Mutating a nanobody against an Aliivibrio PAS domain-containing protein

The target is a PAS domain-containing protein from Aliivibrio: MTQNDIFTFMDSCPQPTLLTTIDGIMVYANSSYKEQIYFGQGDRLTPVIDNIIESSSSEPLIQANALYCKYLESLFLKNKKTTIKKELFYYKQYVTLRTIVSVDCDDYILLMISEEK

The starting binder is a nanobody, numbered sequentially along its chain: DVQLVESGGGLVQPGGSLRLSCAASGRTFSTYVMGWFRQAPGKEREFIGAINWGAGSTYYALSEKGRFTISRDNSKNTLYLQMNSLRPEDTAVYYCAASTRLVPGPAKYYDYWGQGTLVTVSS

Structure prediction before any mutation:
Amino acid sequence: MTQNDIFTFMDSCPQPTLLTTIDGIMVYANSSYKEQIYFGQGDRLTPVIDNIIESSSSEPLIQANALYCKYLESLFLKNKKTTIKKELFYYKQYVTLRTIVSVDCDDYILLMISEEK
Amino acid sequence: DVQLVESGGGLVQPGGSLRLSCAASGRTFSTYVMGWFRQAPGKEREFIGAINWGAGSTYYALSEKGRFTISRDNSKNTLYLQMNSLRPEDTAVYYCAASTRLVPGPAKYYDYWGQGTLVTVSS
């Protein structure tokens, strides 16, 4: 698929949706993500989870949960099968889907997020 | 193959403003991302920000947000960097870069580079 195809799909999704490199660095986010996932806005230089780990040094529980989420991402990357997991970010529980998508022959991580009520 | 030429650099006083231009030519229709970098003497090349060419969305390094604005003119295949409230620390060679892939900010992801334009901020 092309860049325009993946952006069109993500922009049509009602839930927060993020596209990253295989290393976890943000390349695109839909409006729902930008509006709802304030802690994961990223700087396009640092993997999103690493940025949370770095910015939460004074909040040990938040940092520990982010480290666990980084571990889950590493497990996903070992076999690259679509996963659905529960992850805790900033005291909120999320259901996260991770899958690999190909954009012009390069692989990316597509992350879809729903807050668990 | 994409060729990039920066212009608009020069000497400016602290607190001043400057607009840099980057003219793109060649296979510009295959360009997905264009961005601005800078390199001060003795330092590594630093990401400023970029634009997704197809979508028009911009993103910035957190340290540069608020003073610098990236825009484009599709009819001229030209990328702009508007720099406001300039400081002596902004003195650097400014580079335009492009990728034919969907990429984030680190310089290693960009395949095409301009020659740079010097910006000097000094009283």

All structures and binding outcomes here come from computation, not experiment.

Problem 1. Categorise L102F with P106K, both in CDR3: affinity-enhancing, affinity-reducing or affinity-neutral?

Solution. Predicted to be strongly affinity-reducing. In the starting design, which remains the incumbent, binder Leu102 nestles against target Phe7, Val27 and Tyr108, and its backbone hydrogen-bonds to that tyrosine. Binder Pro106 rests on target Leu45. The variant cannot be placed reliably. Extra bulk or charge may disturb these nonpolar contacts, but neither mutation is isolated.

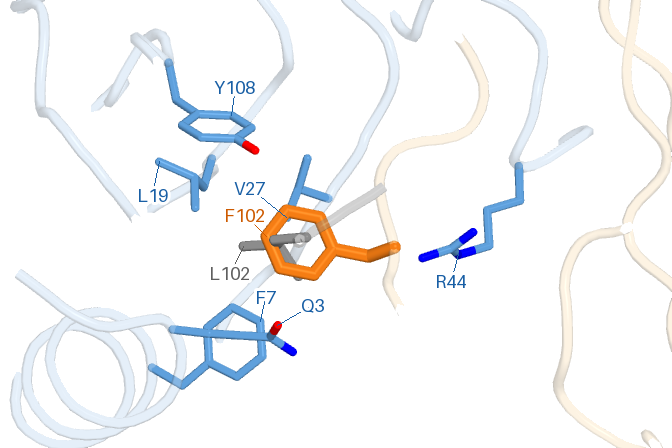
L102F near target Phe7, Val27 and Tyr108, with the old side chain gray, the new one orange and target residues blue. In every panel, a dashed line is a polar contact in that particular model; the discussion ignores those that don't recur across predictions.

Problem 2. Is G105W, in CDR3, an improvement or a regression over the incumbent?

Solution. A large predicted regression. Binder Gly105 forms a backbone-to-backbone hydrogen bond with target Arg44, and tryptophan leaves no dependable binding arrangement. Such a close approach probably allows little room for a side chain.

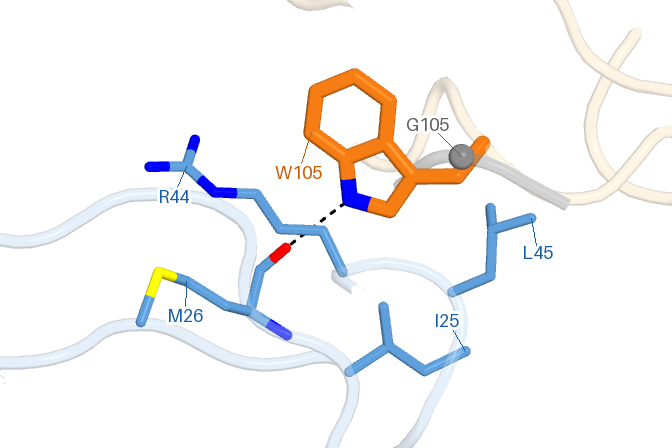
G105W beside target Ile25, Met26, Arg44 and Leu45.

Problem 3. If Y32L in CDR1 and L102F were the only differences from the incumbent, would binding remain the same?

Solution. No, predicted binding falls sharply. Binder Tyr32 only grazes target Gln3, whereas binder Leu102 fills a hydrophobic patch. The variant's position is uncertain. L102F is shared with step 1, suggesting that the ring fits poorly, though it is not tested alone.

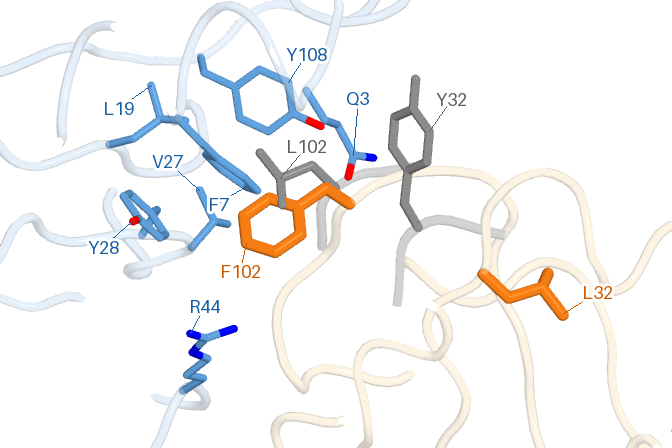
L102F and Y32L with target Gln3, Phe7, Val27 and Tyr108.

Problem 4. Does P104F, in CDR3, enhance affinity, reduce it or leave it unchanged?

Solution. It greatly reduces predicted affinity. Binder Pro104 lies against target Thr21, Ile25 and Val27, and no convincing complex emerges with phenylalanine. Proline likely supplies both a compact nonpolar surface and a restrained loop shape.

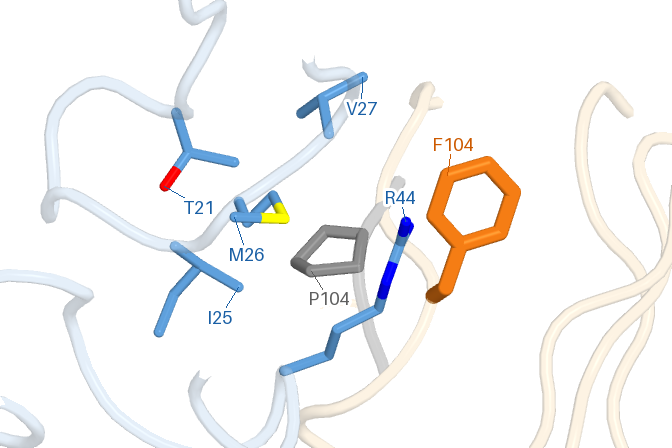
P104F beside target Thr21, Ile25 and Val27.

Problem 5. For binding, is Y109T, in CDR3, an improvement or a regression?

Solution. A severe computed regression. Binder Tyr109 hydrogen-bonds to target Asp23, while the threonine variant has no reliable placement. Threonine also has a hydroxyl, but is probably too short to reach the carboxylate.

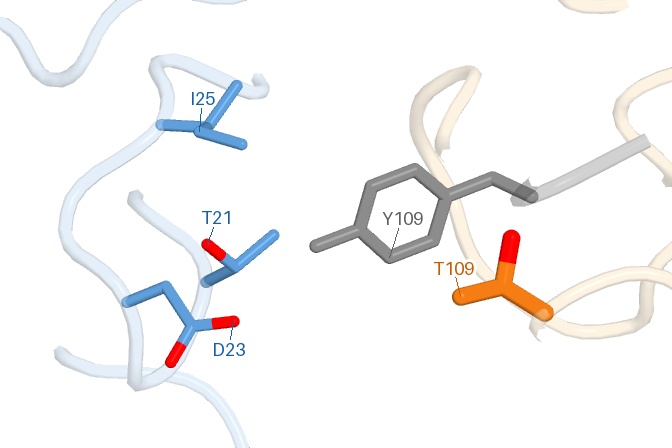
Y109T near target Thr21, Asp23 and Ile25.

Problem 6. With S99R in CDR3 as the only change, would binding stay the same?

Solution. No, it is expected to drop steeply. Binder Ser99 has no persistent target contact, so its contacts do not explain why the variant's position becomes uncertain. A long, charged side chain might disturb the base of the loop.

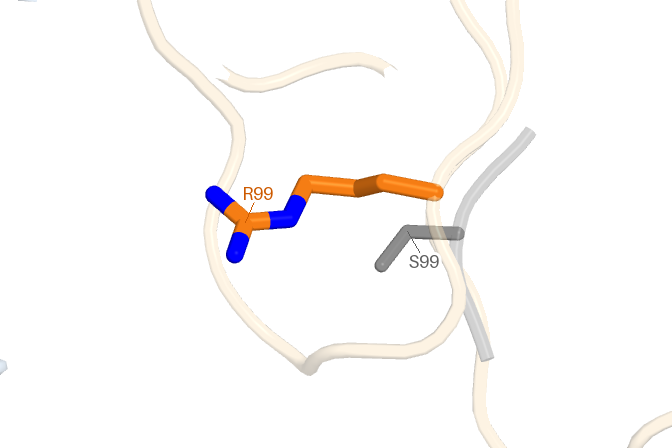
S99R, with no target residue close enough to draw.

Problem 7. Is Y109L affinity-enhancing, affinity-reducing or affinity-neutral?

Solution. Strongly affinity-reducing in the prediction, with no trustworthy complex. Leucine is hydrophobic but cannot reproduce the hydrogen bond to target Asp23. Together with step 5, this suggests that the position needs both reach and a hydrogen-bond donor.

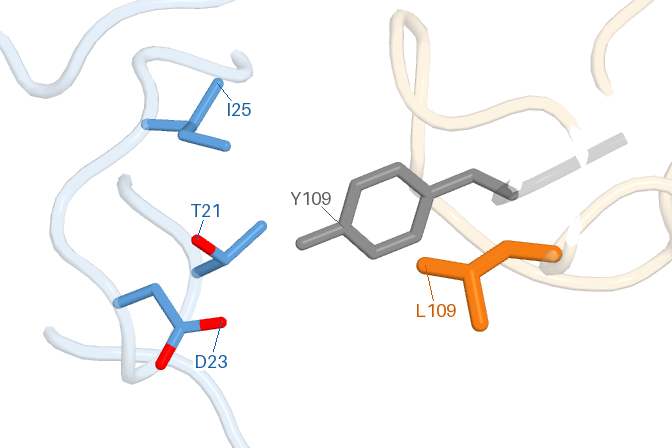
Y109L beside target Thr21, Asp23 and Ile25.

Problem 8. Does N52W, in CDR2, improve on the incumbent or fall behind it?

Solution. It is predicted to fall far behind. Binder Asn52 sits against target Phe7. Tryptophan could in principle pair with that aromatic ring, but the variant finds no clear placement, perhaps because the space is too tight.

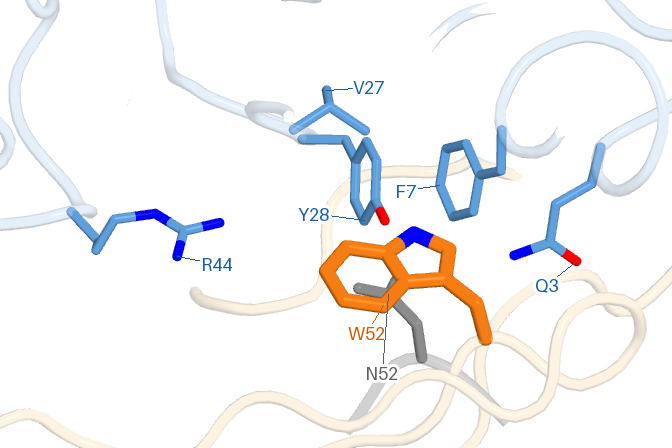
N52W near target Gln3, Phe7 and Val27.

Problem 9. If N52W and P104F came together, would binding match the incumbent's?

Solution. No, modelled binding is much weaker. The original residues touch target Phe7 and the patch around target Ile25, while the new contacts cannot be assigned with confidence. Each mutation is harmful alone, and neither rescues the other.

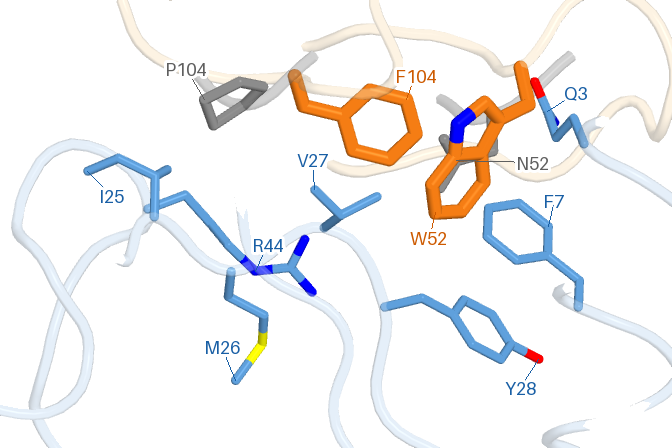
P104F and N52W with target Phe7, Ile25, Val27 and Arg44.

Problem 10. Categorise A55G, in CDR2, with L102R: enhancing, reducing or neutral for affinity?

Solution. Predicted to be heavily reducing. Binder Ala55 and Leu102 both touch target Phe7, and the variant lacks a credible bound position. Glycine removes a methyl group while arginine brings charge to a hydrophobic patch, so either could be responsible.

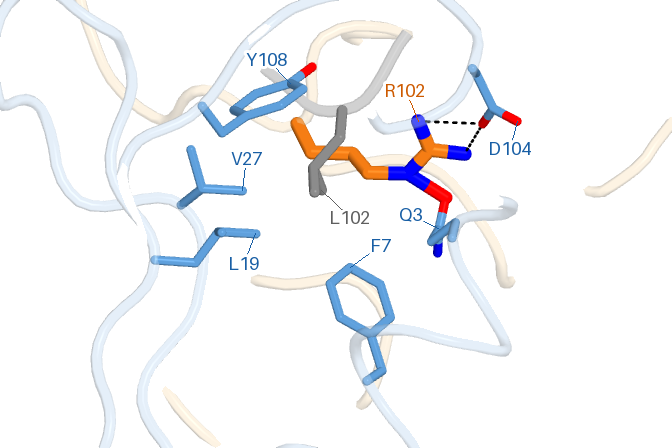
L102R near target Phe7, Val27, Asp104 and Tyr108.

Problem 11. Is Y32H with Y59F, in CDR1 and CDR2, an improvement or a regression?

Solution. A predicted improvement, and both mutations enter the incumbent. Where tyrosine only brushes target Gln3, binder His32 packs against target Gln3 and Asp104 and hydrogen-bonds to the latter. Binder Phe59 keeps tyrosine's contact with target Arg44, suggesting that the hydroxyl is dispensable. Elsewhere, binder Asn52 gains a hydrogen bond to target Gln3, and binder Pro104 reaches target Arg44. Histidine's contacts offer a plausible explanation, but the two effects are not separated.

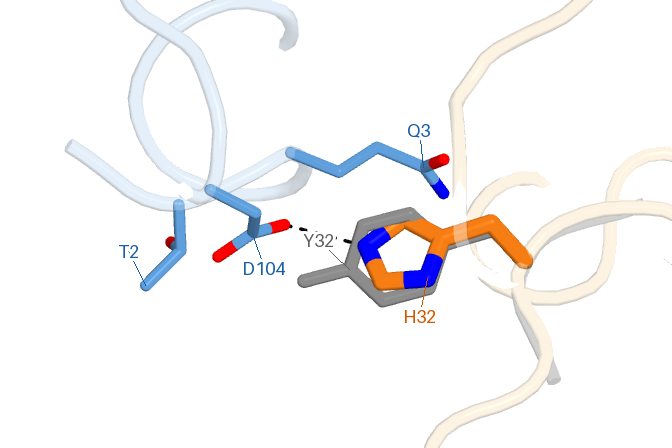
Y32H beside target Thr2, Gln3 and Asp104.

Problem 12. If N52E and the CDR3 mutation V103A were the only differences from the new incumbent, would binding remain the same?

Solution. No, predicted binding decreases greatly. Binder Glu52 loses asparagine's hydrogen bond to target Gln3 and finds no lasting partner. Binder Ala103 settles onto target Val27, which valine only skims. Nearby, binder Leu102 leaves target Phe7 for target Gln3 and Val103. Either the lost bond or the rearranged CDR3 contacts could be costly.

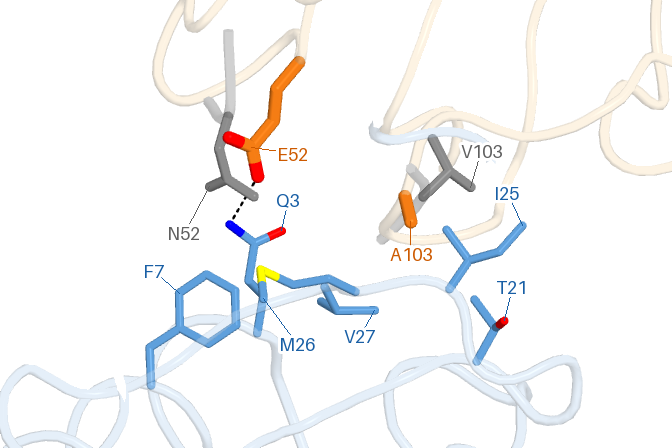
V103A and N52E with target Gln3, Phe7 and Val27.

Problem 13. Is P104I with P106F affinity-enhancing, affinity-reducing or affinity-neutral?

Solution. Computed to be strongly affinity-reducing. Between them, the incumbent's two prolines cover target Thr21, Ile25, Val27, Arg44 and Leu45. Both replacements are hydrophobic, yet no dependable complex results, which suggests that size and loop geometry matter here.

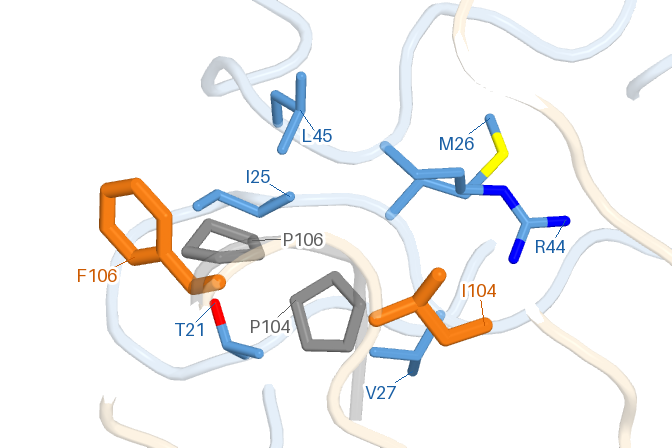
P104I and P106F laid onto the earlier design's pose, near target Ile25, Val27, Arg44 and Leu45.

Problem 14. Is N52S with Y109V an advance or a setback for binding?

Solution. A major predicted setback, with the binder's position left unclear. In the incumbent, binder Asn52 hydrogen-bonds to target Gln3, while binder Tyr109 touches target Thr21 and bonds to target Asp23. Serine may be too short and valine has no hydroxyl, though their separate costs are unknown.

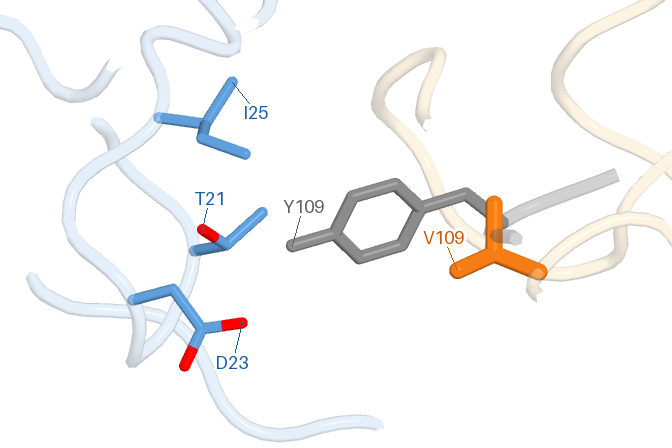
Y109V near target Thr21, Asp23 and Ile25.

Problem 15. With V103A alone, would binding equal the incumbent's?

Solution. No, it is predicted to be far weaker. Binder Ala103 again lies closer against target Val27 than valine does. Binder Thr100 gains a hydrogen bond to target Asp106, and binder Leu102 meets target Gln3 and Val103. However, binder Arg101, Leu102 and Pro104 lose their packing against target Asp106, Phe7 and Thr21, respectively. The same exchanges occur in step 12, so V103A suffices to cause them in this background. A closer local contact apparently comes at the expense of the surrounding loop.

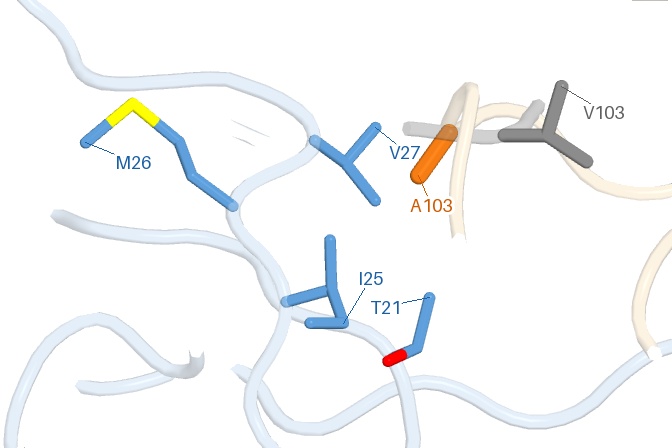
V103A beside target Thr21, Ile25 and Val27.

Problem 16. Categorise H32M: affinity-enhancing, affinity-reducing or affinity-neutral?

Solution. Predicted to be affinity-enhancing, so it joins the incumbent. Binder Met32 gives up histidine's contacts with target Gln3 and Asp104 and makes no stable ones of its own. Binder Thr31 gains a backbone hydrogen bond to target Gln3, but binder Asn52 loses its bond to that residue, and binder Pro104 leaves target Arg44. These contacts do not explain the gain.

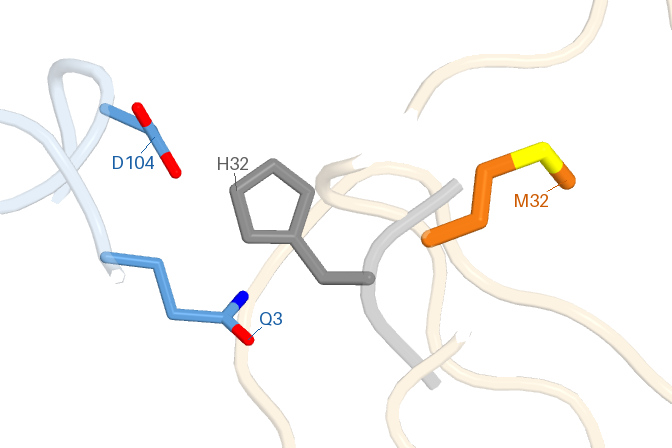
H32M near target Gln3 and Asp104.

Problem 17. Is S99A with V103A an improvement or a regression over the incumbent?

Solution. A predicted improvement, and both mutations are kept. Like the residues they replace, binder Ala99 has no regular target contact and binder Ala103 only grazes target Val27. The change appears at binder Met32, which gains a backbone hydrogen bond to target Gln3 and packs against target Val103 and Asp104, as binder Thr31 loses its bond. Smaller side chains may let the loops settle differently. Given step 15, the effect of V103A seems to depend on binder Ala99, Met32 or both.

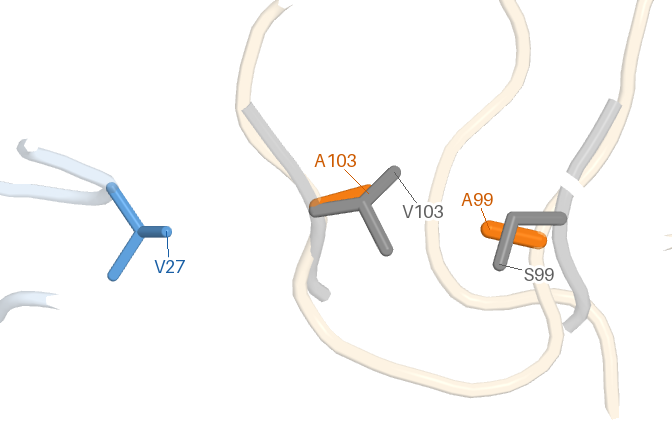
V103A and S99A with target Val27.

The best design carries Y32M, Y59F, S99A and V103A. It has a confidently modelled interface and is predicted to bind far better than the start: DVQLVESGGGLVQPGGSLRLSCAASGRTFSTMVMGWFRQAPGKEREFIGAINWGAGSTFYALSEKGRFTISRDNSKNTLYLQMNSLRPEDTAVYYCAAATRLAPGPAKYYDYWGQGTLVTVSS

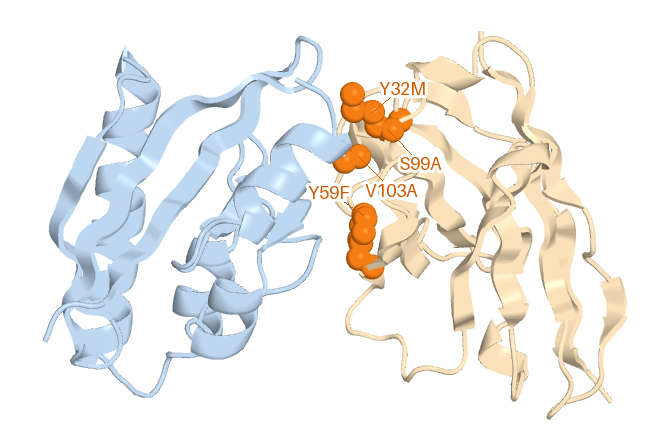
The final complex, with the target pale blue, the binder pale orange and the side chains that differ from the start as orange spheres.

Against this target, the predictions favor a CDR3 that presents compact nonpolar residues. Binder Leu102 covers target Phe7 and Tyr108, binder Pro104 and Pro106 cover the surface formed by target Ile25, Val27 and Leu45, and binder Gly105 meets the backbone of target Arg44. Polar contacts flank this core: binder Tyr109 hydrogen-bonds to target Thr21 and Asp23, binder Lys108 forms a salt bridge with that aspartate, and binder Arg101 rests against target Asp106.

Outside CDR3, they favor modest side chains, binder Asn52 and Ala55, beside target Phe7, with backbone hydrogen bonds from CDR1 and CDR2 to target Gln3. Methionine is preferred at binder position 32, and phenylalanine suffices at 59 against target Arg44. Binder framework residues Phe47 and Leu62 touch target Leu45 and Asp43, although neither is varied.

The predictions argue against bulky replacements at binder positions 52, 99, 104 and 105, and against shortening binder Tyr109. Replacing binder Leu102 or Pro106 also looks unfavorable, on the evidence of paired mutations only. Alanine at binder position 103 is favored only alongside binder Met32 and Ala99, so it is best judged together with them.